# Designing a minibinder against horse galectin

The target is a galectin from the horse, Equus caballus: MCGARVYVTPTLNFLVSFQQNPPFPHMPMPFFTNIPGGLYASKSILVSGTILPVAQRFHINLHSGNDIAFHLDVRFDQNAVVRNTQINGTWGCEERNLSGKMPFTQGRSFLVRITCEAHCLRVEVNGGHLCEYEHRLQNLPNINKLEVAGDVQLSDVQI

The starting design is a 65-residue minibinder: QVKVTKESREEAEREVDRKAKAGKKYYREQKRKGIIASVTMEVYYFDENGKVIESESVEVDLDEQ

Structure prediction before any mutation:
Amino acid sequence: MCGARVYVTPTLNFLVSFQQNPPFPHMPMPFFTNIPGGLYASKSILVSGTILPVAQRFHINLHSGNDIAFHLDVRFDQNAVVRNTQINGTWGCEERNLSGKMPFTQGRSFLVRITCEAHCLRVEVNGGHLCEYEHRLQNLPNINKLEVAGDVQLSDVQI
Amino acid sequence: QVKVTKESREEAEREVDRKAKAGKKYYREQKRKGIIASVTMEVYYFDENGKVIESESVEVDLDEQ
């Protein structure tokens, strides 16, 4: 049957007096969860939440052991979305190009979808395409832990 | 072609209700403490390629007794 798939997530509308540091976030940060079996072609991960009104940065990391296979770093202080990989503690070359305007807004909800394809990760924000990131660490099943950290209140993670 | 069907909208209503009920005690507490003003359920409808074809917002009623 050809019906659309549905995803529902809460957005908490903070009062201005609690802009930077909500007293008790719904999901503790940093948030870690396993990706059972790791990545494979067609695997999608959904991350949703609310960006704090005066957020400086947040990131989503996909870990492979002690390495970071995919670092998606949203930097409001630089108006940039930085992608990179860390191997043995050393960062590679940053990728910063975007398909359009900065899709993340302080104080607003977000929905990030990361879809693993054979050659790359495809990243979408709020239903729009953000970027593709060619795999730098090729052993996809070993990319098996998600981290979310920084200036967001996380609402949901779907593995 | 994937479309937003009546079944898709009914699923969205059930999911909104389920998540609102699951979080209601927490949301009411945060509102009572003056931390939040409101809670909105964001609904996304996806096609087979994962593209969002429609979205909508539903405010959660935190004042219901």

The site centers on the target's N-terminal stretch, from C2 to L15. The binder's first strand runs alongside it, pairing backbone to backbone with target R5, Y7, T9, T11 and N13. The binder's helix lies over target V6, V8 and L12, and the loop between helix and strand covers target F14 and F18.

Every structure and binding outcome here comes from computational prediction, not from experiment. Each design adds mutations to the template, meaning the best design so far, and is compared with it. Mutations always refer to the binder.

1. What does G34D do in the loop after the helix, where the glycine only grazes target L15 and F18? It is predicted to weaken binding, and the template stays. The model finds no reliable placement for this design. Glycine can adopt backbone angles that are costly for other residues, so aspartate may strain the turn, or its charge may sit poorly near these nonpolar side chains.

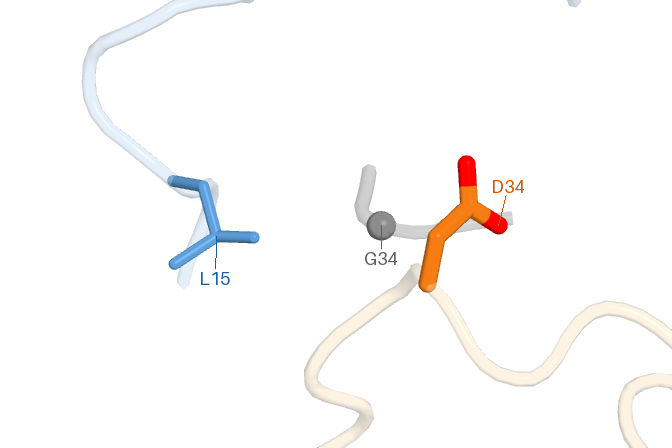
G34D is superimposed beside target L15, with the old side chain in gray, the new one in orange and target residues in blue. Only one of the repeated predictions is pictured each time, with dashes for its possible hydrogen bonds; only those that persist from model to model count as bonds in the text.

2. How does S8Q/I35L fare? In the helix, S8 hydrogen-bonds to the backbone of target A4, while loop residue I35 packs against target F14, F18 and P23 and makes a backbone hydrogen bond with L15. The pair gives a predicted loss and is dropped. With no trustworthy pose, the cause is uncertain: glutamine may be too long for serine's close hydrogen bond, or leucine's different branching may fit the aromatic patch less well.

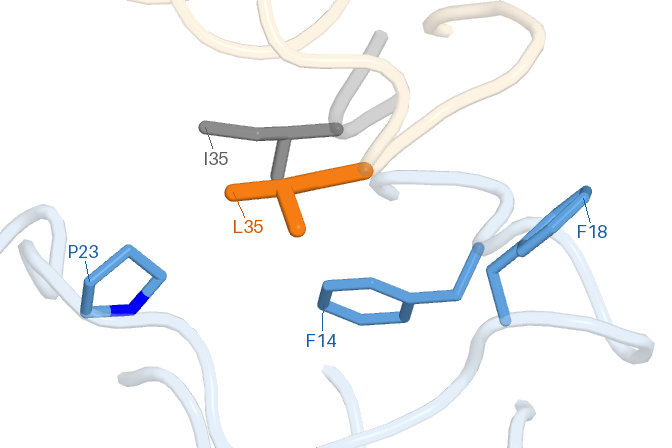
I35L is shown with target F14, F18 and P23.

3. What follows from V16F/K51T, when helix residue V16 rests on target V8 and loop residue K51 just brushes target G127? Predicted binding is about the same, so the template is unchanged. F16 makes only light contact with target V8, T51 grazes target E124, and binder Y26 stops packing against target H26. The larger ring apparently finds no extra surface to cover.

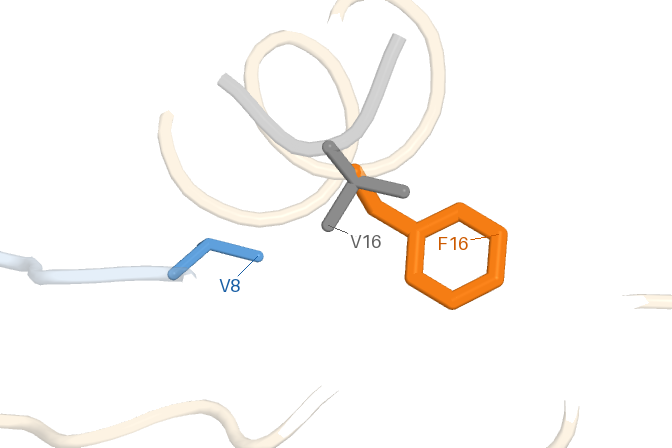
V16F is shown next to target V8.

4. What is the effect of Y26F/F46K? Helix residue Y26 packs against target H26 and hydrogen-bonds to the backbone of target F24 and H26, while strand residue F46 pairs with the backbone of target R5 and leans on Y7 and L111. This design is predicted to strengthen binding and becomes the template. F26 now lies against target L46 and R113, and binder K46 keeps only the backbone bond. Binder A12 gains contact with target V6, and binder Y44 shifts from target L111 to Y7. The salt bridge from binder K19 to target D156 disappears, as does the contact of binder V52 with target G127. The binder seems to settle differently, perhaps because a ring without a hydroxyl suits the surface around target L46, though neither mutation is tested alone.

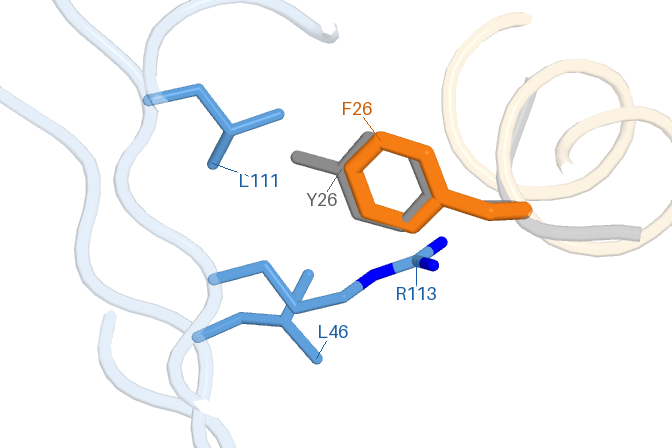
Y26F is superimposed among target L46, L111 and R113.

5. What happens with S8R/F26H, which replaces the serine bonded to the backbone of target A4 and the ring lying on target L46 and R113? Predicted binding weakens, and the template stands. No dependable pose emerges. Arginine may crowd the space that serine occupies, and histidine is a more polar partner for leucine. Both designs that lengthen residue 8 lose ground, but each carries a second mutation.

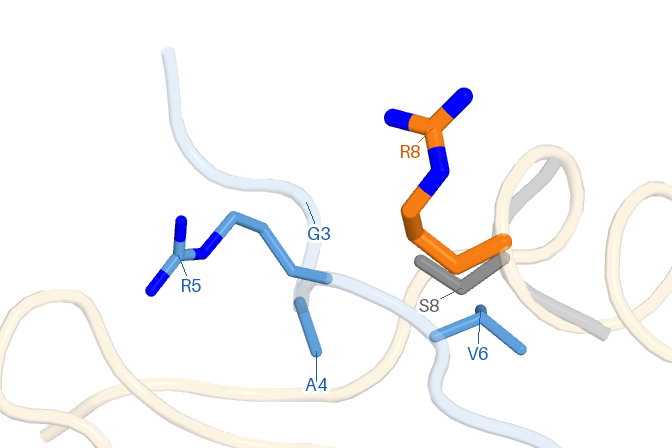
S8R is superimposed near target G3, A4, R5 and V6.

6. What does Y45K do in the first strand, where the tyrosine packs against target V6? The predicted loss is large, and tyrosine is retained. The model cannot place the binder with confidence. A broad ring can shield valine from water and support the binder's own fold, and a flexible, charged lysine probably does neither as well.

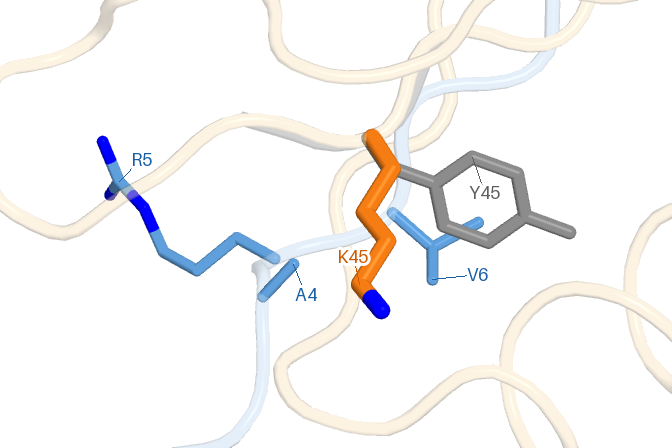
Y45K is superimposed near target A4, R5 and V6.

7. How does the strand respond to A37E/M41F? A37 pairs with the backbone of target N13 and touches L15, and M41 packs against target V8 and P10. The result is a predicted gain, and both mutations enter the template. E37 keeps alanine's contacts and also packs against target N13, while F41 covers the same residues as methionine. Binder Q30 and K33 reach target Q158, and binder K46 meets target Y7. Binder A12 and V39 lose their packing, and binder K19 loses its hydrogen bond to the backbone of target V8. A rigid ring may fill the space over valine and proline better, but the credit cannot be divided between the mutations.

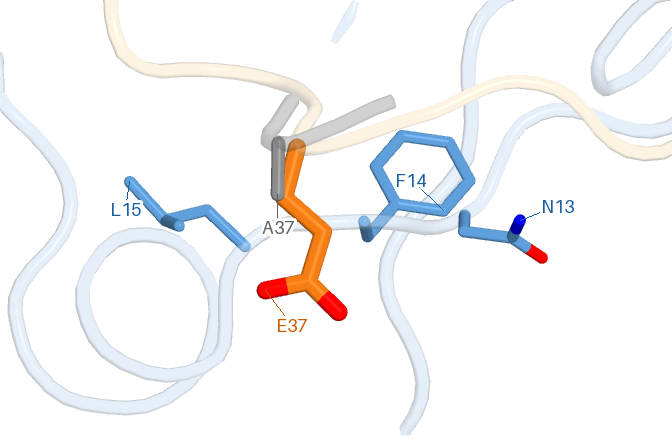
A37E is shown with target N13, F14 and L15.

8. What comes of E29Q/Y44W, given that helix residue E29 has no lasting target contact and strand residue Y44 pairs with the backbone of target Y7? The design is predicted to weaken binding and is set aside. W44 keeps the backbone bond and adds packing on target Y7, and Q29 grazes target Q158, but binder V43 comes away from target V8. The bulkier ring may nudge the strand, trading one contact for another, although the contacts do not clearly explain the loss.

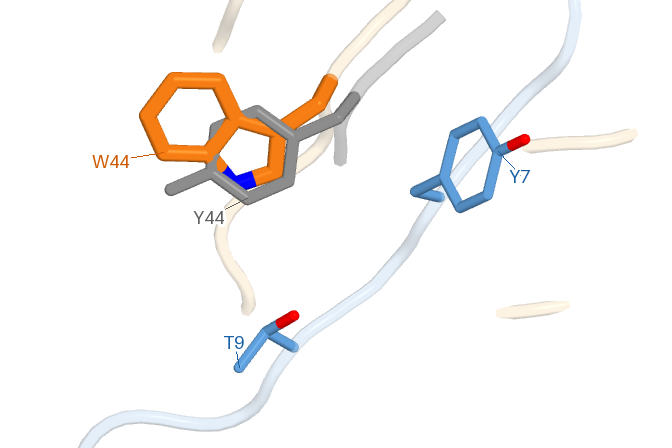
Y44W is shown beside target Y7 and T9.

9. What does G23E do at a helix position with no steady contact to the target? It brings a large predicted gain and becomes the new template. E23 forms a salt bridge with target R113, and binder I53, in the second strand, now packs against target A4. Glutamate offers the arginine a complementary charge, and it also favors a helix much more than glycine does. Both effects may contribute.

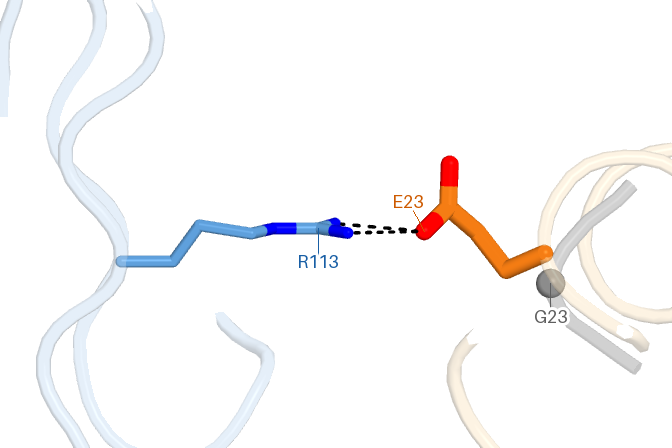
G23E is shown with target R113.

10. How does I36L/E37A turn out? Loop residue I36 packs against target L12, N13 and F14, and E37 pairs with the backbone of target N13 and touches L15. Predicted binding falls sharply, so neither mutation is kept. L36 still reaches target L12 and N13 but loses F14, and new packing by binder F26 on target L111 and binder V39 on target L12 does not compensate. Since A37 makes the same contacts as E37, the changed shape at position 36 is the likelier cause, though it is not isolated.

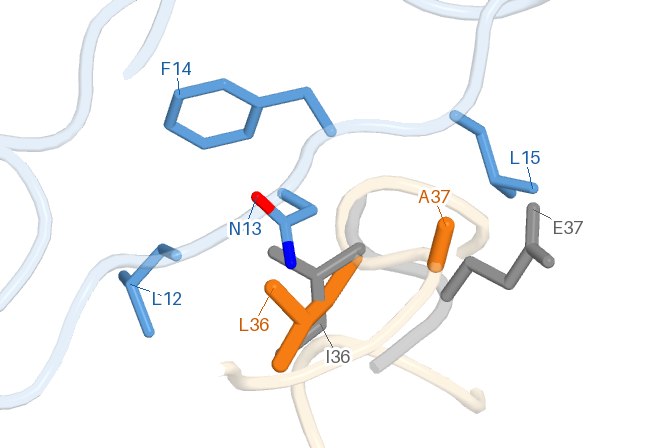
I36L and E37A are shown along target L12, N13, F14 and L15.

11. What happens to the strand with S38H/E42W? S38 hydrogen-bonds to target N13 through both backbone and side chain, and E42 pairs with the backbone of target T9. A large predicted loss follows, leaving the template in place. The design has no reliable pose. Histidine may be unable to reproduce serine's short hydrogen bond, and either ring could crowd the paired strands.

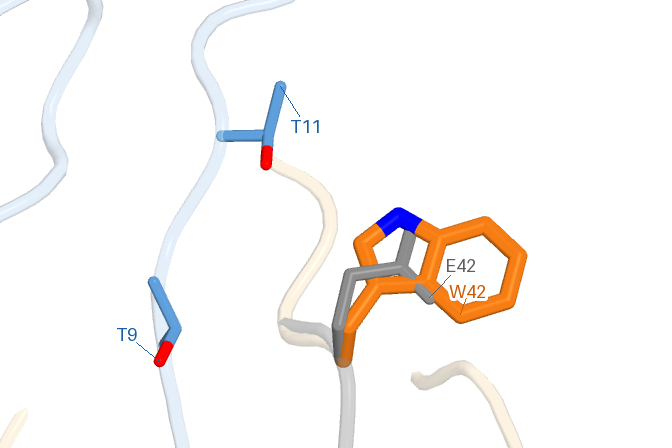
E42W is superimposed near target T9 and T11.

12. What about E42R/I53K, which changes the glutamate paired with target T9 and the isoleucine resting on target A4? This design is predicted to weaken binding greatly and is discarded. R42 keeps the backbone bond, but K53 makes no steady target contact. Binder K3 loses its backbone bond to target C2, and binder Q30 its hydrogen bond to target Q158. Removing a nonpolar cover from target A4 may loosen this end of the interface, and the charge reversal at position 42 may also matter.

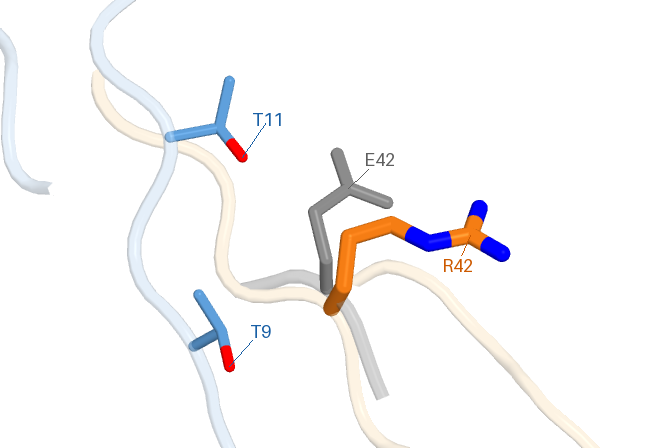
E42R is shown with target T9 and T11.

13. How does the helix take A12S/E15Y, where A12 lightly touches target V6 and V8 and E15 packs against target V8? The predicted loss is large, and the template carries on. No binding mode is modelled with confidence. Serine puts a polar group near two valines and is a weaker helix former, while tyrosine may be too bulky here. Either could be responsible.

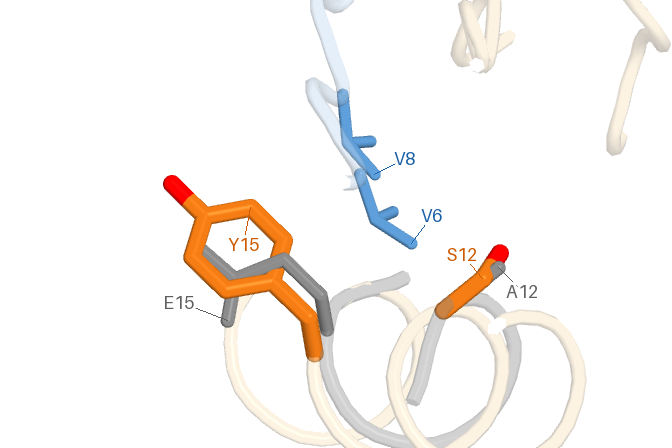
E15Y and A12S are superimposed near target V6 and V8.

14. What does Y45Q do to the strand residue that now covers target A4 and V6? Predicted binding drops steeply, and tyrosine stays. Q45 touches target V6 but not A4. Binder V2 also leaves target A4, and binder K3 loses its backbone bonds to target C2 and A4. Taken with Y45K, this suggests that the ring holds the two N-terminal segments together in a way that flexible polar side chains cannot, whether charged or neutral.

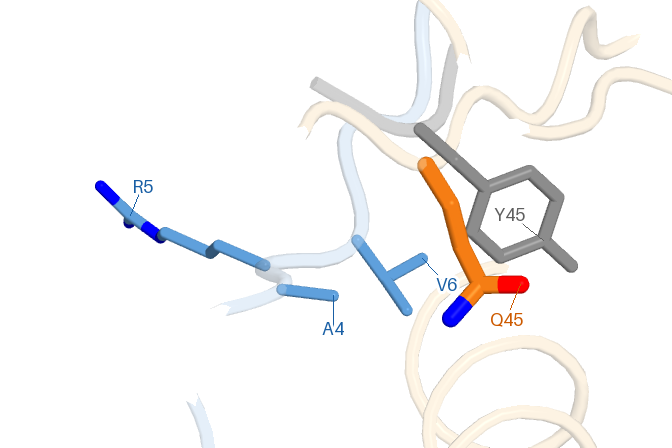
Y45Q is shown with target A4, R5 and V6.

15. What is the effect of F26V on the helix residue that lies against target L46 and R113? Predicted binding is essentially unchanged, and the template keeps F26. V26 touches only target R113, but binder Y27 takes up packing on target L46 and L111, and binder A12 regains target V6. Binder K33 and I36 lose contact with target Q158 and N13, respectively. The neighboring tyrosine seems to make up for the missing ring. The salt bridge from binder E23 to target R113 also disappears, so it may explain only part of the gain from G23E.

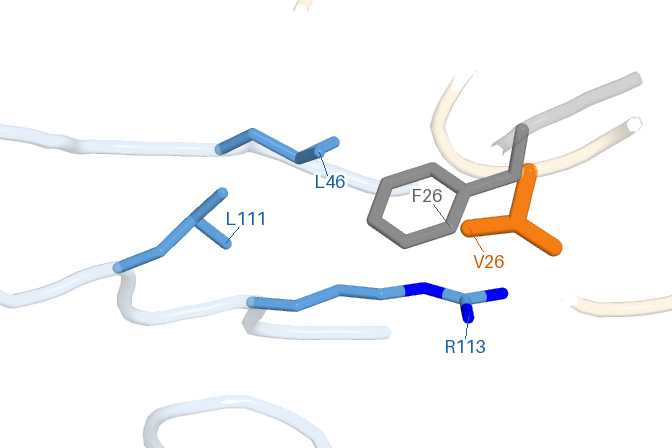
F26V is shown among target L46, L111 and R113.

16. What results from F41N/V43M, when both strand residues pack against target V8 and F41 also covers P10? The pair is predicted to weaken binding substantially and is not carried forward. The binder adopts a different pose, with N41 against target L12 and F14 and M43 just grazing target T11. The original side chains probably help fix the alignment of the strands, and a small polar residue at position 41 offers little nonpolar surface to hold it.

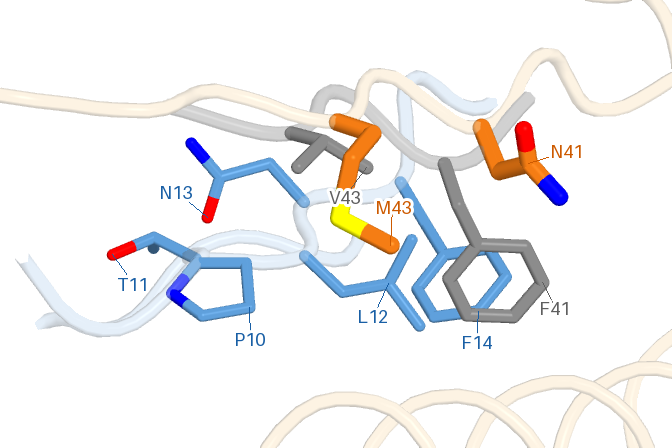
F41N and V43M are superimposed along target P10, T11, L12, N13 and F14.

17. What does I36H do in the loop, where isoleucine packs against target L12, N13 and F14? It causes a large predicted loss, so the template is retained. The model cannot settle on a pose. A flat, polar ring is probably a poor match for this largely nonpolar patch. Leucine also misses target F14 in design 10, which suggests that isoleucine's shape matters as well as its hydrophobicity.

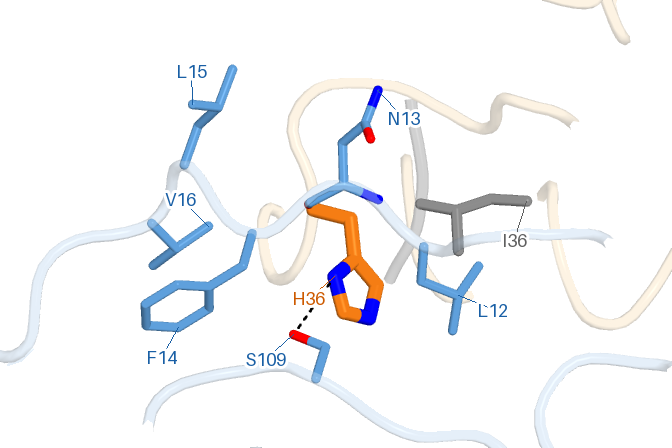
I36H is shown with target L12, N13, F14, L15, V16 and S109.

The best design overall is design 9, which carries G23E/Y26F/A37E/M41F/F46K. It has a confidently modelled interface and is predicted to bind far more strongly than the start.

Its sequence is: QVKVTKESREEAEREVDRKAKAEKKFYREQKRKGIIESVTFEVYYKDENGKVIESESVEVDLDEQ

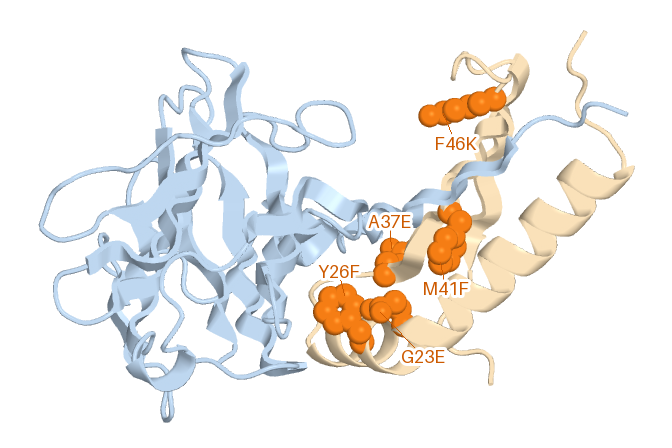
The final complex shows the target in pale blue and the binder in pale orange, with side chains that differ from the start as orange spheres.

For this target, the predictions favor a binder strand, here residues 37 to 46, that pairs with the target backbone from R5 to N13 and is held in line by nonpolar side chains. The clearest requirements are tyrosine at binder position 45, over target A4 and V6, and isoleucine at 36, against target L12 and F14. Evidence from paired mutations also supports binder F41 and V43 over target V8, I35 on target F14 and F18, and I53 on target A4.

On the helix, the predictions favor glutamate over glycine at position 23, facing target R113, and a nonpolar residue at 26, where phenylalanine and valine do about equally well. They favor keeping glycine at 34 and, less certainly, the small hydrogen-bonding serines at 8 and 38. The main things to avoid are polar or charged replacements at 36, 41, 45 and 53, and added bulk along the paired strands, where an extra contact does not by itself bring a predicted gain.